# Changing a minibinder against phosphopantetheine adenylyltransferase

The target is phosphopantetheine adenylyltransferase from Mycoplasmatota.

Target sequence: MKKAIYVGSFDPIHNGHMKVLKKALGLFDEIIVIIANNDFKKNQGNLDERFEQVKRKVEEEKFKNVSIYILEEKYLATWAKENNITYLVRSARNNTDFKYELDLAKLNKEINPDLETILIIPDSEDLEYSSSKFRNFKIDKNK

Starting binder: MEEELENMSYEELLAAMRRAARWMRENPDADEETKAQVVQMMIKLEYLMEKTAEREDEEERRRGQ

Predicted structure:
């Protein structure tokens, strides 16, 4: 049985997150959705709201083998080591995301060498769209 | 320190984060209060890295228009 973590602030969770989660469930037997509190204001109940929103979305999609955990005062790579989880799912939409995610994955490995980061590429019409197709369309239109 | 961190570039934040991560790996026997302080710093640095990357990306796109 393979487990993976899917971590984010989920403030709020949206359909993009759910699509990534669905893809992750195609790769792993169980996903632990971790709600990370990365803001430095004292939580005024928002974490509970985010938890309930994630729970509702998971129930609406009828996803099985998903658990939800709130992470407050521990660094994720350390938590994963303590819980013997070796896979972390993230996603990247563009080059800026990719640079950040690569840097983060390297940092996580310095703390927990056994933690592997899996980047899921989101569905996007822009990935099917090329600059050559756009340029050719523009030229033809002017004829 | 908090004010100083908020003014750091992405690369400066990454460098600070690398130092903190290495310290955590190399000091498993440090007292719990010190380790907790380093963890809080790492959580803040990670947040600031993300926000700084987003801000710098937005500024670059605006200037490229």
């Amino acid at each position: 049985m393979k487990k993976a973590i899917y971590v984010g602030s989920f403030d709020p969770i949206h359909n993009g997150h759910m699509k990534v989660l669905k893809k992750a469930l195609g790769l792993f037997d169980e996903i632990i959705v971790i709600i990370a509190n990365n803001d430095f204001k004292k939580n005024q109940g928002n974490l509970d709201e985010r938890f309930e929103q994630v729970k509702r979305k998971v129930e609406e999609e009828k996803f099985k083998n998903v658990s939800i955990y709130i992470l407050e005062e521990k660094y994720l790579a350390t938590w994963a080591k303590e819980n013997n989880i070796t896979y972390l799912v993230r996603s990247a939409r563009n080059n800026t995301d990719f640079k950040y995610e690569l840097d983060l994955a390297k940092l996580n490995k310095e703390i927990n060498p056994d933690l592997e980061t899996i980047l899921i590429i989101p569905d996007s019409e822009d990935l099917e769209y090329s600059s050559s197709k756009f340029r050719n369309f523009k030229i033809d239109k002017n004829k | 320190m908090e004010e100083e961190l908020e003014n750091m570039s992405y690369e400066e934040l990454l460098a600070a984060m690398r130092r903190a991560a290495r310290w955590m790996r190399e000091n498993p026997d440090a007292d719990e209060e010190t380790k907790a302080q380093v963890v809080q710093m790492m959580i803040k640095l990670e947040y600031l890295m993300e926000k700084t990357a987003e801000r710098e990306d937005e500024e670059e796109r605006r200037r490229g228009q």

All structures and outcomes here come from computation, and none has been measured in an experiment.

1. With p.Met17Phe + p.Met42Leu + p.Asp57Ala, the binder is predicted to bind worse. Phe17 covers the same target residues as the methionine, Tyr75 and Leu107. Leu42 still meets target Tyr75 but no longer reaches Ile111, and Ala57 cannot make the aspartate's hydrogen bond to target Thr96. Either loss could contribute.

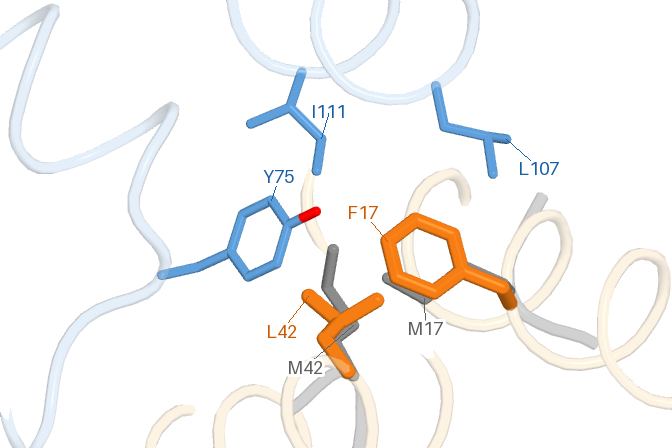
The changes p.Met17Phe + p.Met42Leu near target Tyr75, Leu107 and Ile111, with old side chains gray, new ones orange and target residues blue. The close-ups each come from a single predicted structure, whose polar contacts are dashed; the text follows the consensus of the predictions, so the two can differ.

2. The pair p.Glu46Ser + p.Glu50Asp is predicted to impair binding severely. In the binder's third helix, Glu46 hydrogen-bonds to target Tyr75 and lies against it and Leu104. Serine is too short to do the same. Asp50 keeps the contact with target Tyr100, so position 46 is the likelier cause.

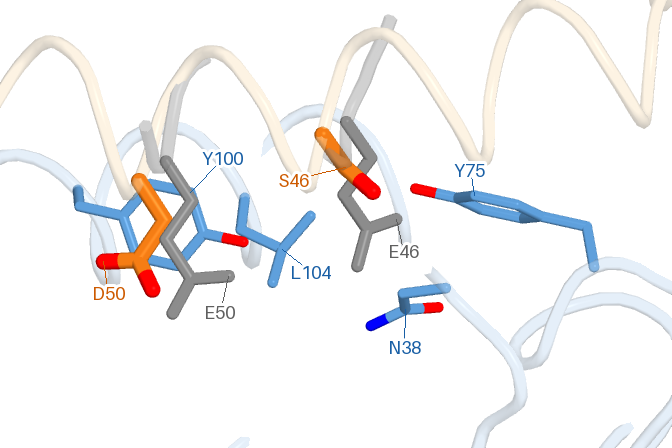
The changes p.Glu46Ser + p.Glu50Asp with target Tyr75, Tyr100 and Leu104.

3. The design carrying p.Arg18Phe + p.Ala21Tyr is predicted to bind worse. Both rings, on the binder's second helix, add contacts: Phe18 with target Lys106 and Glu110, Tyr21 with Glu110. However, binder Leu14 loses target Leu107 and binder Met42 loses target Ile111, suggesting that the extra bulk disturbs neighboring packing.

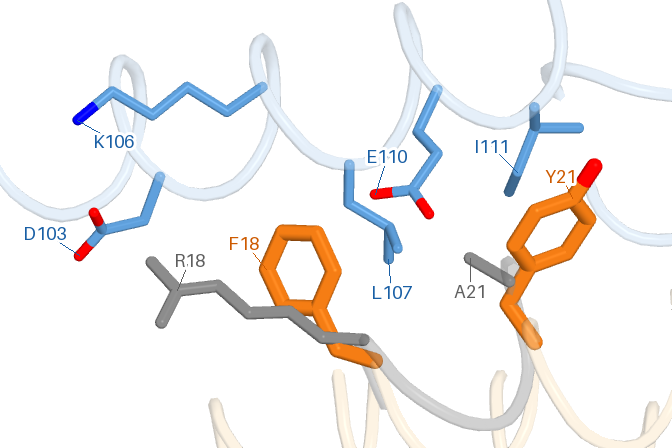
The changes p.Arg18Phe + p.Ala21Tyr beside target Lys106, Leu107, Glu110 and Ile111.

4. After p.Glu11Lys + p.Arg25Asn, predicted binding is about the same. Reversing the charge at position 11 removes a salt bridge to target Lys99, while Asn25 hydrogen-bonds to the backbone of target Glu110, which the arginine only grazed. The effects may cancel, or both may be small. The starting design stays.

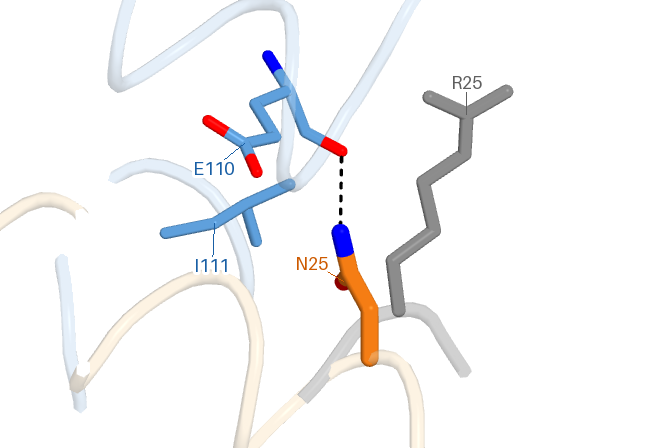
The change p.Arg25Asn near target Glu110 and Ile111.

5. The combination p.Glu11Tyr + p.Tyr47Leu + p.Ala53Ser is predicted to impair binding. The salt bridge to target Lys99 goes again, this time with no new bond in exchange. Leu47 retains the tyrosine's target partners, Asn38 and Phe40, and Ser53, like alanine, only brushes target Thr96. Since trial 4 tolerated losing that bridge, the cause is uncertain.

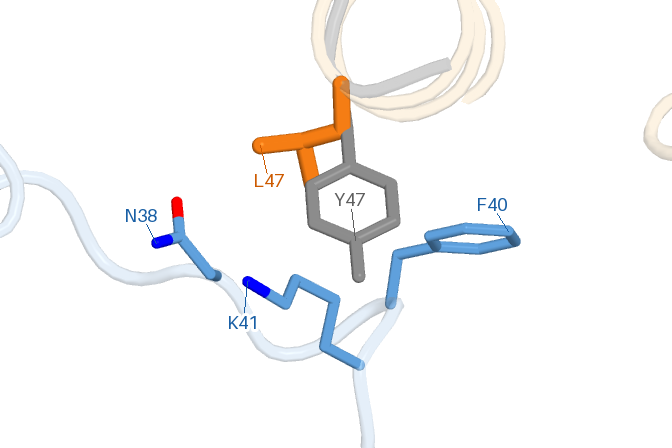
The change p.Tyr47Leu beside target Asn38, Phe40 and Lys41.

6. With p.Arg25His + p.Met42Ile, the binder is predicted to bind worse. His25 gains a contact with target Ile111, but Ile42 gives one up, and binder Glu46 loses its hydrogen bond to target Tyr75. A branched side chain one turn from Glu46 may unsettle the fit around that tyrosine.

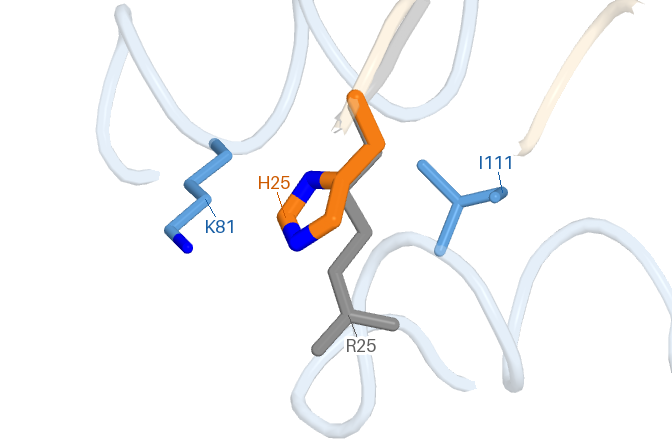
The change p.Arg25His near target Lys81 and Ile111, with the old binder laid onto the new pose.

7. The pair p.Ala21Ser + p.Arg25Gln leaves predicted binding essentially unchanged. Gln25 bonds to the backbone of target Glu110, as asparagine did. Meanwhile the more polar Ser21 makes only a glancing contact with target Ile111, and binder Met42 loses that residue. This looks like an even trade, and it is not kept.

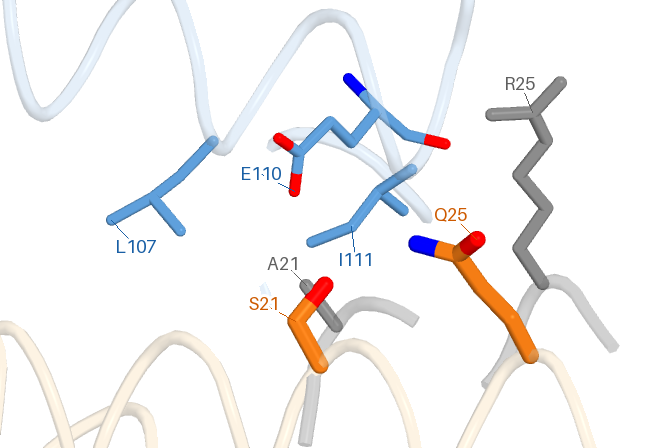
The changes p.Ala21Ser + p.Arg25Gln with target Leu107, Glu110 and Ile111.

8. The pair p.Met49Trp + p.Ala53His is predicted to improve binding. Where methionine touched target Tyr100 and Leu107, the broad tryptophan ring lies against Tyr100, Asp103 and Leu104. His53 fills space that alanine could not, meeting target Thr96, Asp97 and Tyr100 and hydrogen-bonding to Asp97. The binder shifts, giving up some packing along its second helix but forming salt bridges from its Arg18 and Asp57 to target Glu110 and Arg93, respectively. The credit cannot be divided, and both changes enter the best design so far.

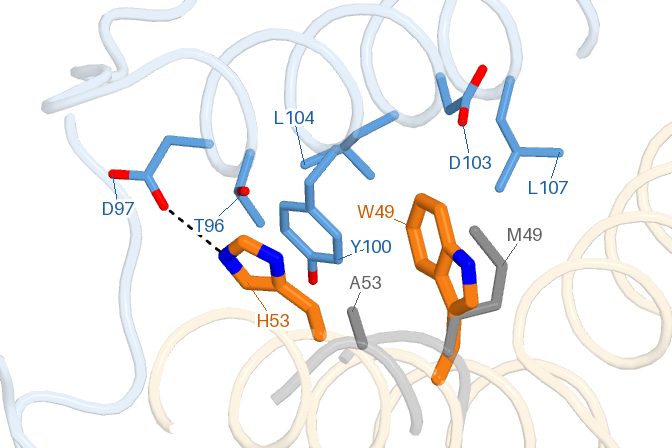
The changes p.Met49Trp + p.Ala53His among target Thr96, Asp97, Tyr100, Asp103 and Leu104.

9. Adding p.Glu2Lys + p.Tyr10Leu gives a design predicted to bind far worse. Position 2 has no lasting target contact either way. Tyr10, though, hydrogen-bonds to target Asp103, which leucine cannot do, and the neighboring binder Glu11 also loses its bridge to target Lys99. The tyrosine probably anchors this end of the second helix.

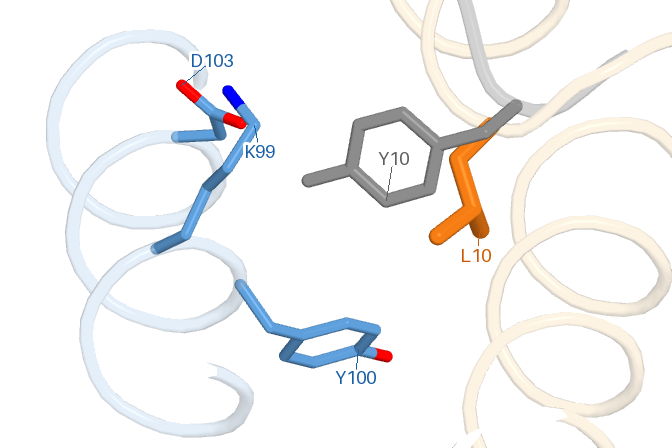
The change p.Tyr10Leu near target Lys99, Tyr100 and Asp103.

10. The set p.Glu2Asp + p.Met17Phe + p.Trp23Tyr is predicted to impair binding greatly. Positions 2 and 23 make no stable contact with the target. Phe17 adds target Tyr75 to the methionine's contact with Leu107, but two hydrogen bonds disappear: binder Glu46 to target Tyr75, and binder Arg25 to the target Glu110 backbone. The ring may crowd Tyr75, although effects on the binder's own fold are also possible.

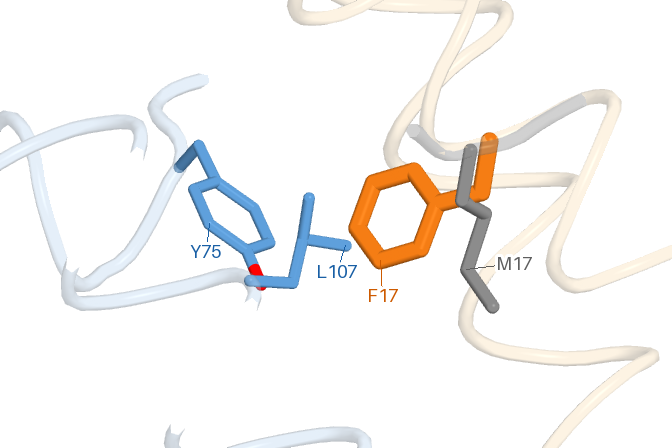
The change p.Met17Phe beside target Tyr75 and Leu107.

11. With p.Ala21Ile + p.Glu56Asn, the binder is predicted to bind much worse. Position 56 just skims target Thr96 before and after. Ile21 reaches target Leu107 as well as Ile111, but the binder moves and loses the same two hydrogen bonds as in trial 10. Together with trial 3, this suggests there is little spare room at position 21.

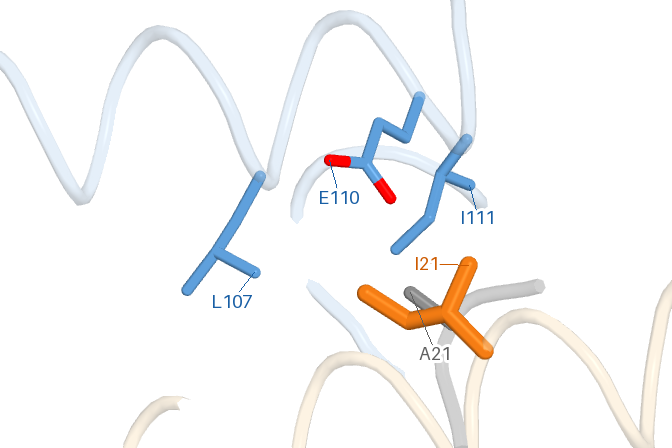
The change p.Ala21Ile with target Leu107, Glu110 and Ile111.

12. The changes p.His53Asn + p.Glu54Ala + p.Asp57Ser are predicted to impair binding. Asn53 preserves the hydrogen bond to target Asp97 but packs only against Tyr100. Ser57 bonds to target Asn94 and Asp97 and removes a close pairing of negative charges, at the cost of the salt bridge to Arg93. Position 54 has no steady target partner. Hydrogen bonds apparently do not make up for the lost ring and charge.

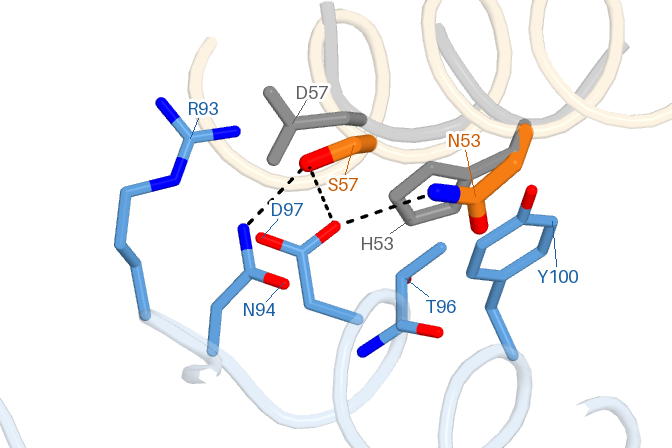
The changes p.His53Asn + p.Asp57Ser near target Arg93, Asn94, Thr96, Asp97 and Tyr100.

13. The design with p.Arg18Asn + p.Arg61Tyr is predicted to bind worse. Tyr61 removes a positive charge from beside target Arg93 but finds no lasting contact. The short, neutral Asn18 loses the salt bridge to target Glu110 and most of the packing on Leu107, which probably outweighs any relief at position 61.

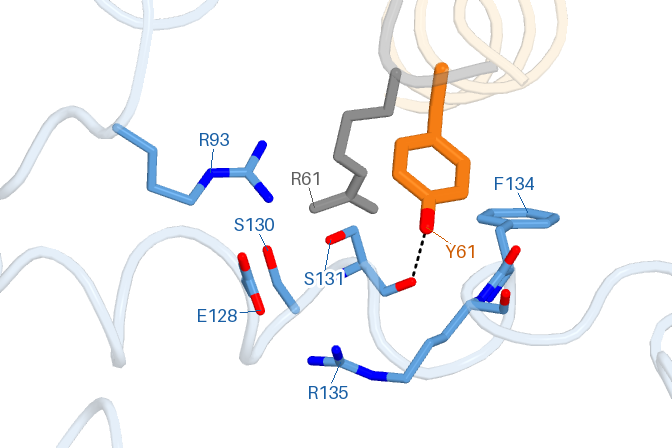
The change p.Arg61Tyr with target Arg93, Glu128, Phe134 and Arg135.

14. With p.Met42Leu + p.Tyr47Ala + p.Glu60Arg, the binder is predicted to bind better. Leu42 keeps the contact with target Tyr75. Ala47 stays against target Asn38 while giving up the tyrosine's packing and hydrogen bond with Asp39. Arg60 hydrogen-bonds to target Thr96, as glutamate did, and also packs against it, and binder Glu6 gains a salt bridge to target Lys41. These gains may explain the result, though no change is tested alone. All three join the best design so far.

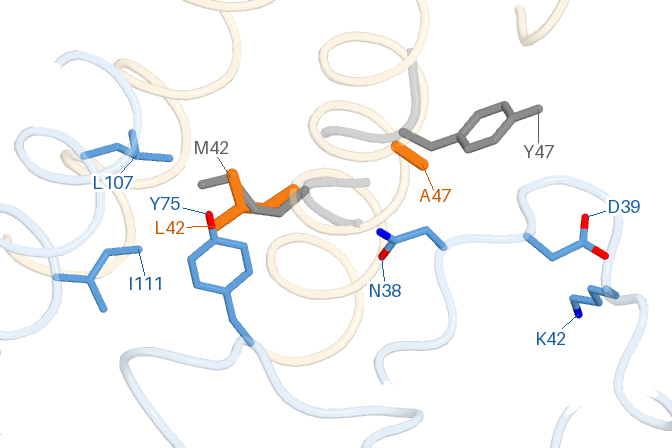
The changes p.Met42Leu + p.Tyr47Ala with target Asn38, Asp39 and Tyr75.

15. The set p.Glu6Asn + p.Ile43Pro + p.Arg60Lys is predicted to impair binding sharply. Asn6 drops the bridge to target Lys41, and Lys60 keeps the bond to target Thr96 without the packing. Pro43 still touches target Lys74 and Tyr75 but loses Glu73. Proline lacks the backbone NH that a helix relies on, and a distortion could explain why binder Glu46 again loses its bond to target Tyr75.

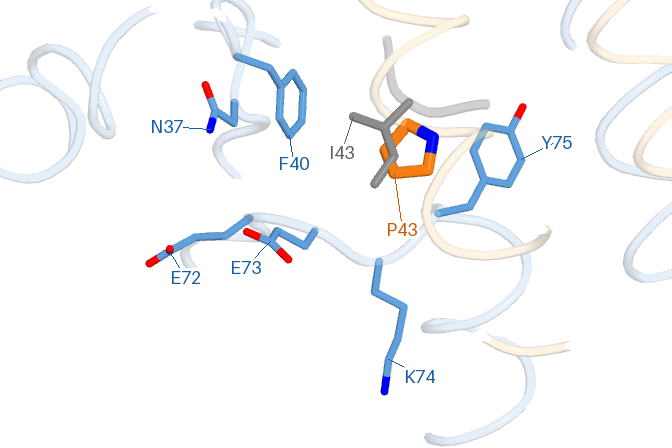
The change p.Ile43Pro beside target Glu73, Lys74 and Tyr75.

16. After p.Met17Phe + p.Ala47Pro + p.Asp57Ala, the binder is predicted to bind far worse. Phe17 again reaches target Tyr75, Pro47 keeps target Asn38 but likely strains the helix, and Ala57 forfeits the bridge to target Arg93. New nonpolar contacts with target Leu107 and Ile111 evidently fail to compensate, and the hydrogen bonds from binder Arg25 and Glu46 are lost too.

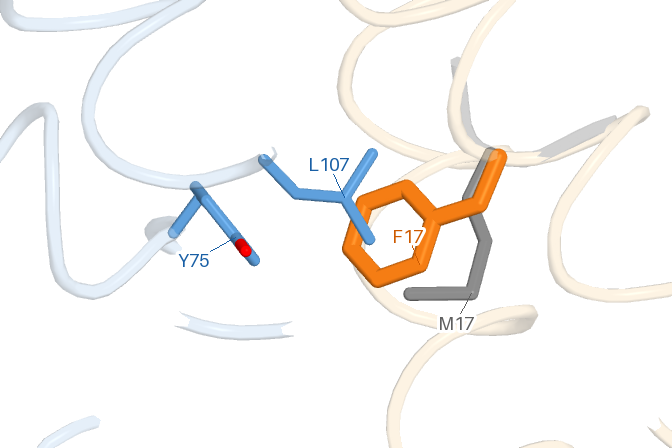
The change p.Met17Phe with target Tyr75 and Leu107.

The best design overall comes from trial 14 and is predicted to bind far better than the start. It carries p.Met42Leu + p.Tyr47Ala + p.Met49Trp + p.Ala53His + p.Glu60Arg.

Final binder: MEEELENMSYEELLAAMRRAARWMRENPDADEETKAQVVQMLIKLEALWEKTHEREDEERRRRGQ

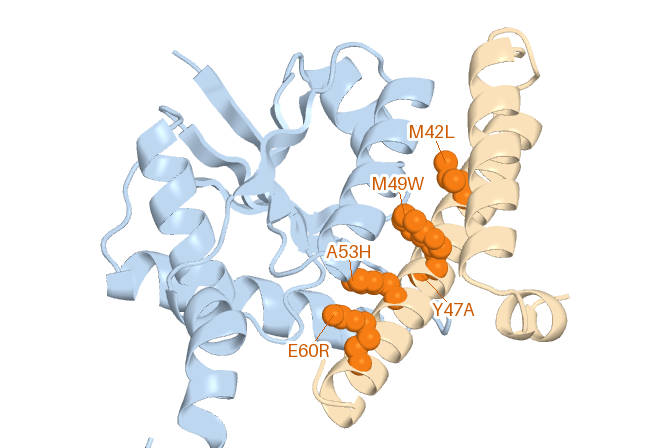
The final complex, with the target pale blue, the binder pale orange and the side chains that differ from the start as orange spheres.

What does this target want? Every trial combines changes, so advice on single positions is inferred. The predictions favor rings at binder positions 49 and 53: tryptophan against target Tyr100, Asp103 and Leu104, and histidine both packing on and bonding to target Asp97. They also favor a polar side chain with enough reach at 46, since every design that loses the Glu46 bond to target Tyr75 is predicted to bind worse.

Around these, the predictions favor binder Tyr10 bonding to target Asp103, a long, positive Arg18 lying over target Leu107 near acidic residues, Asp57 paired with target Arg93, and Arg60 along target Thr96. Flexible methionine at 17, leucine at 42 and isoleucine at 43 suit the target surface around Leu107 and Tyr75, while position 21 appears best kept small and alanine suffices at 47.

The predictions argue against bulk at binder position 21, phenylalanine at 17 and proline within the third helix. Extra nonpolar contacts tend not to pay when they come with the loss of established hydrogen bonds.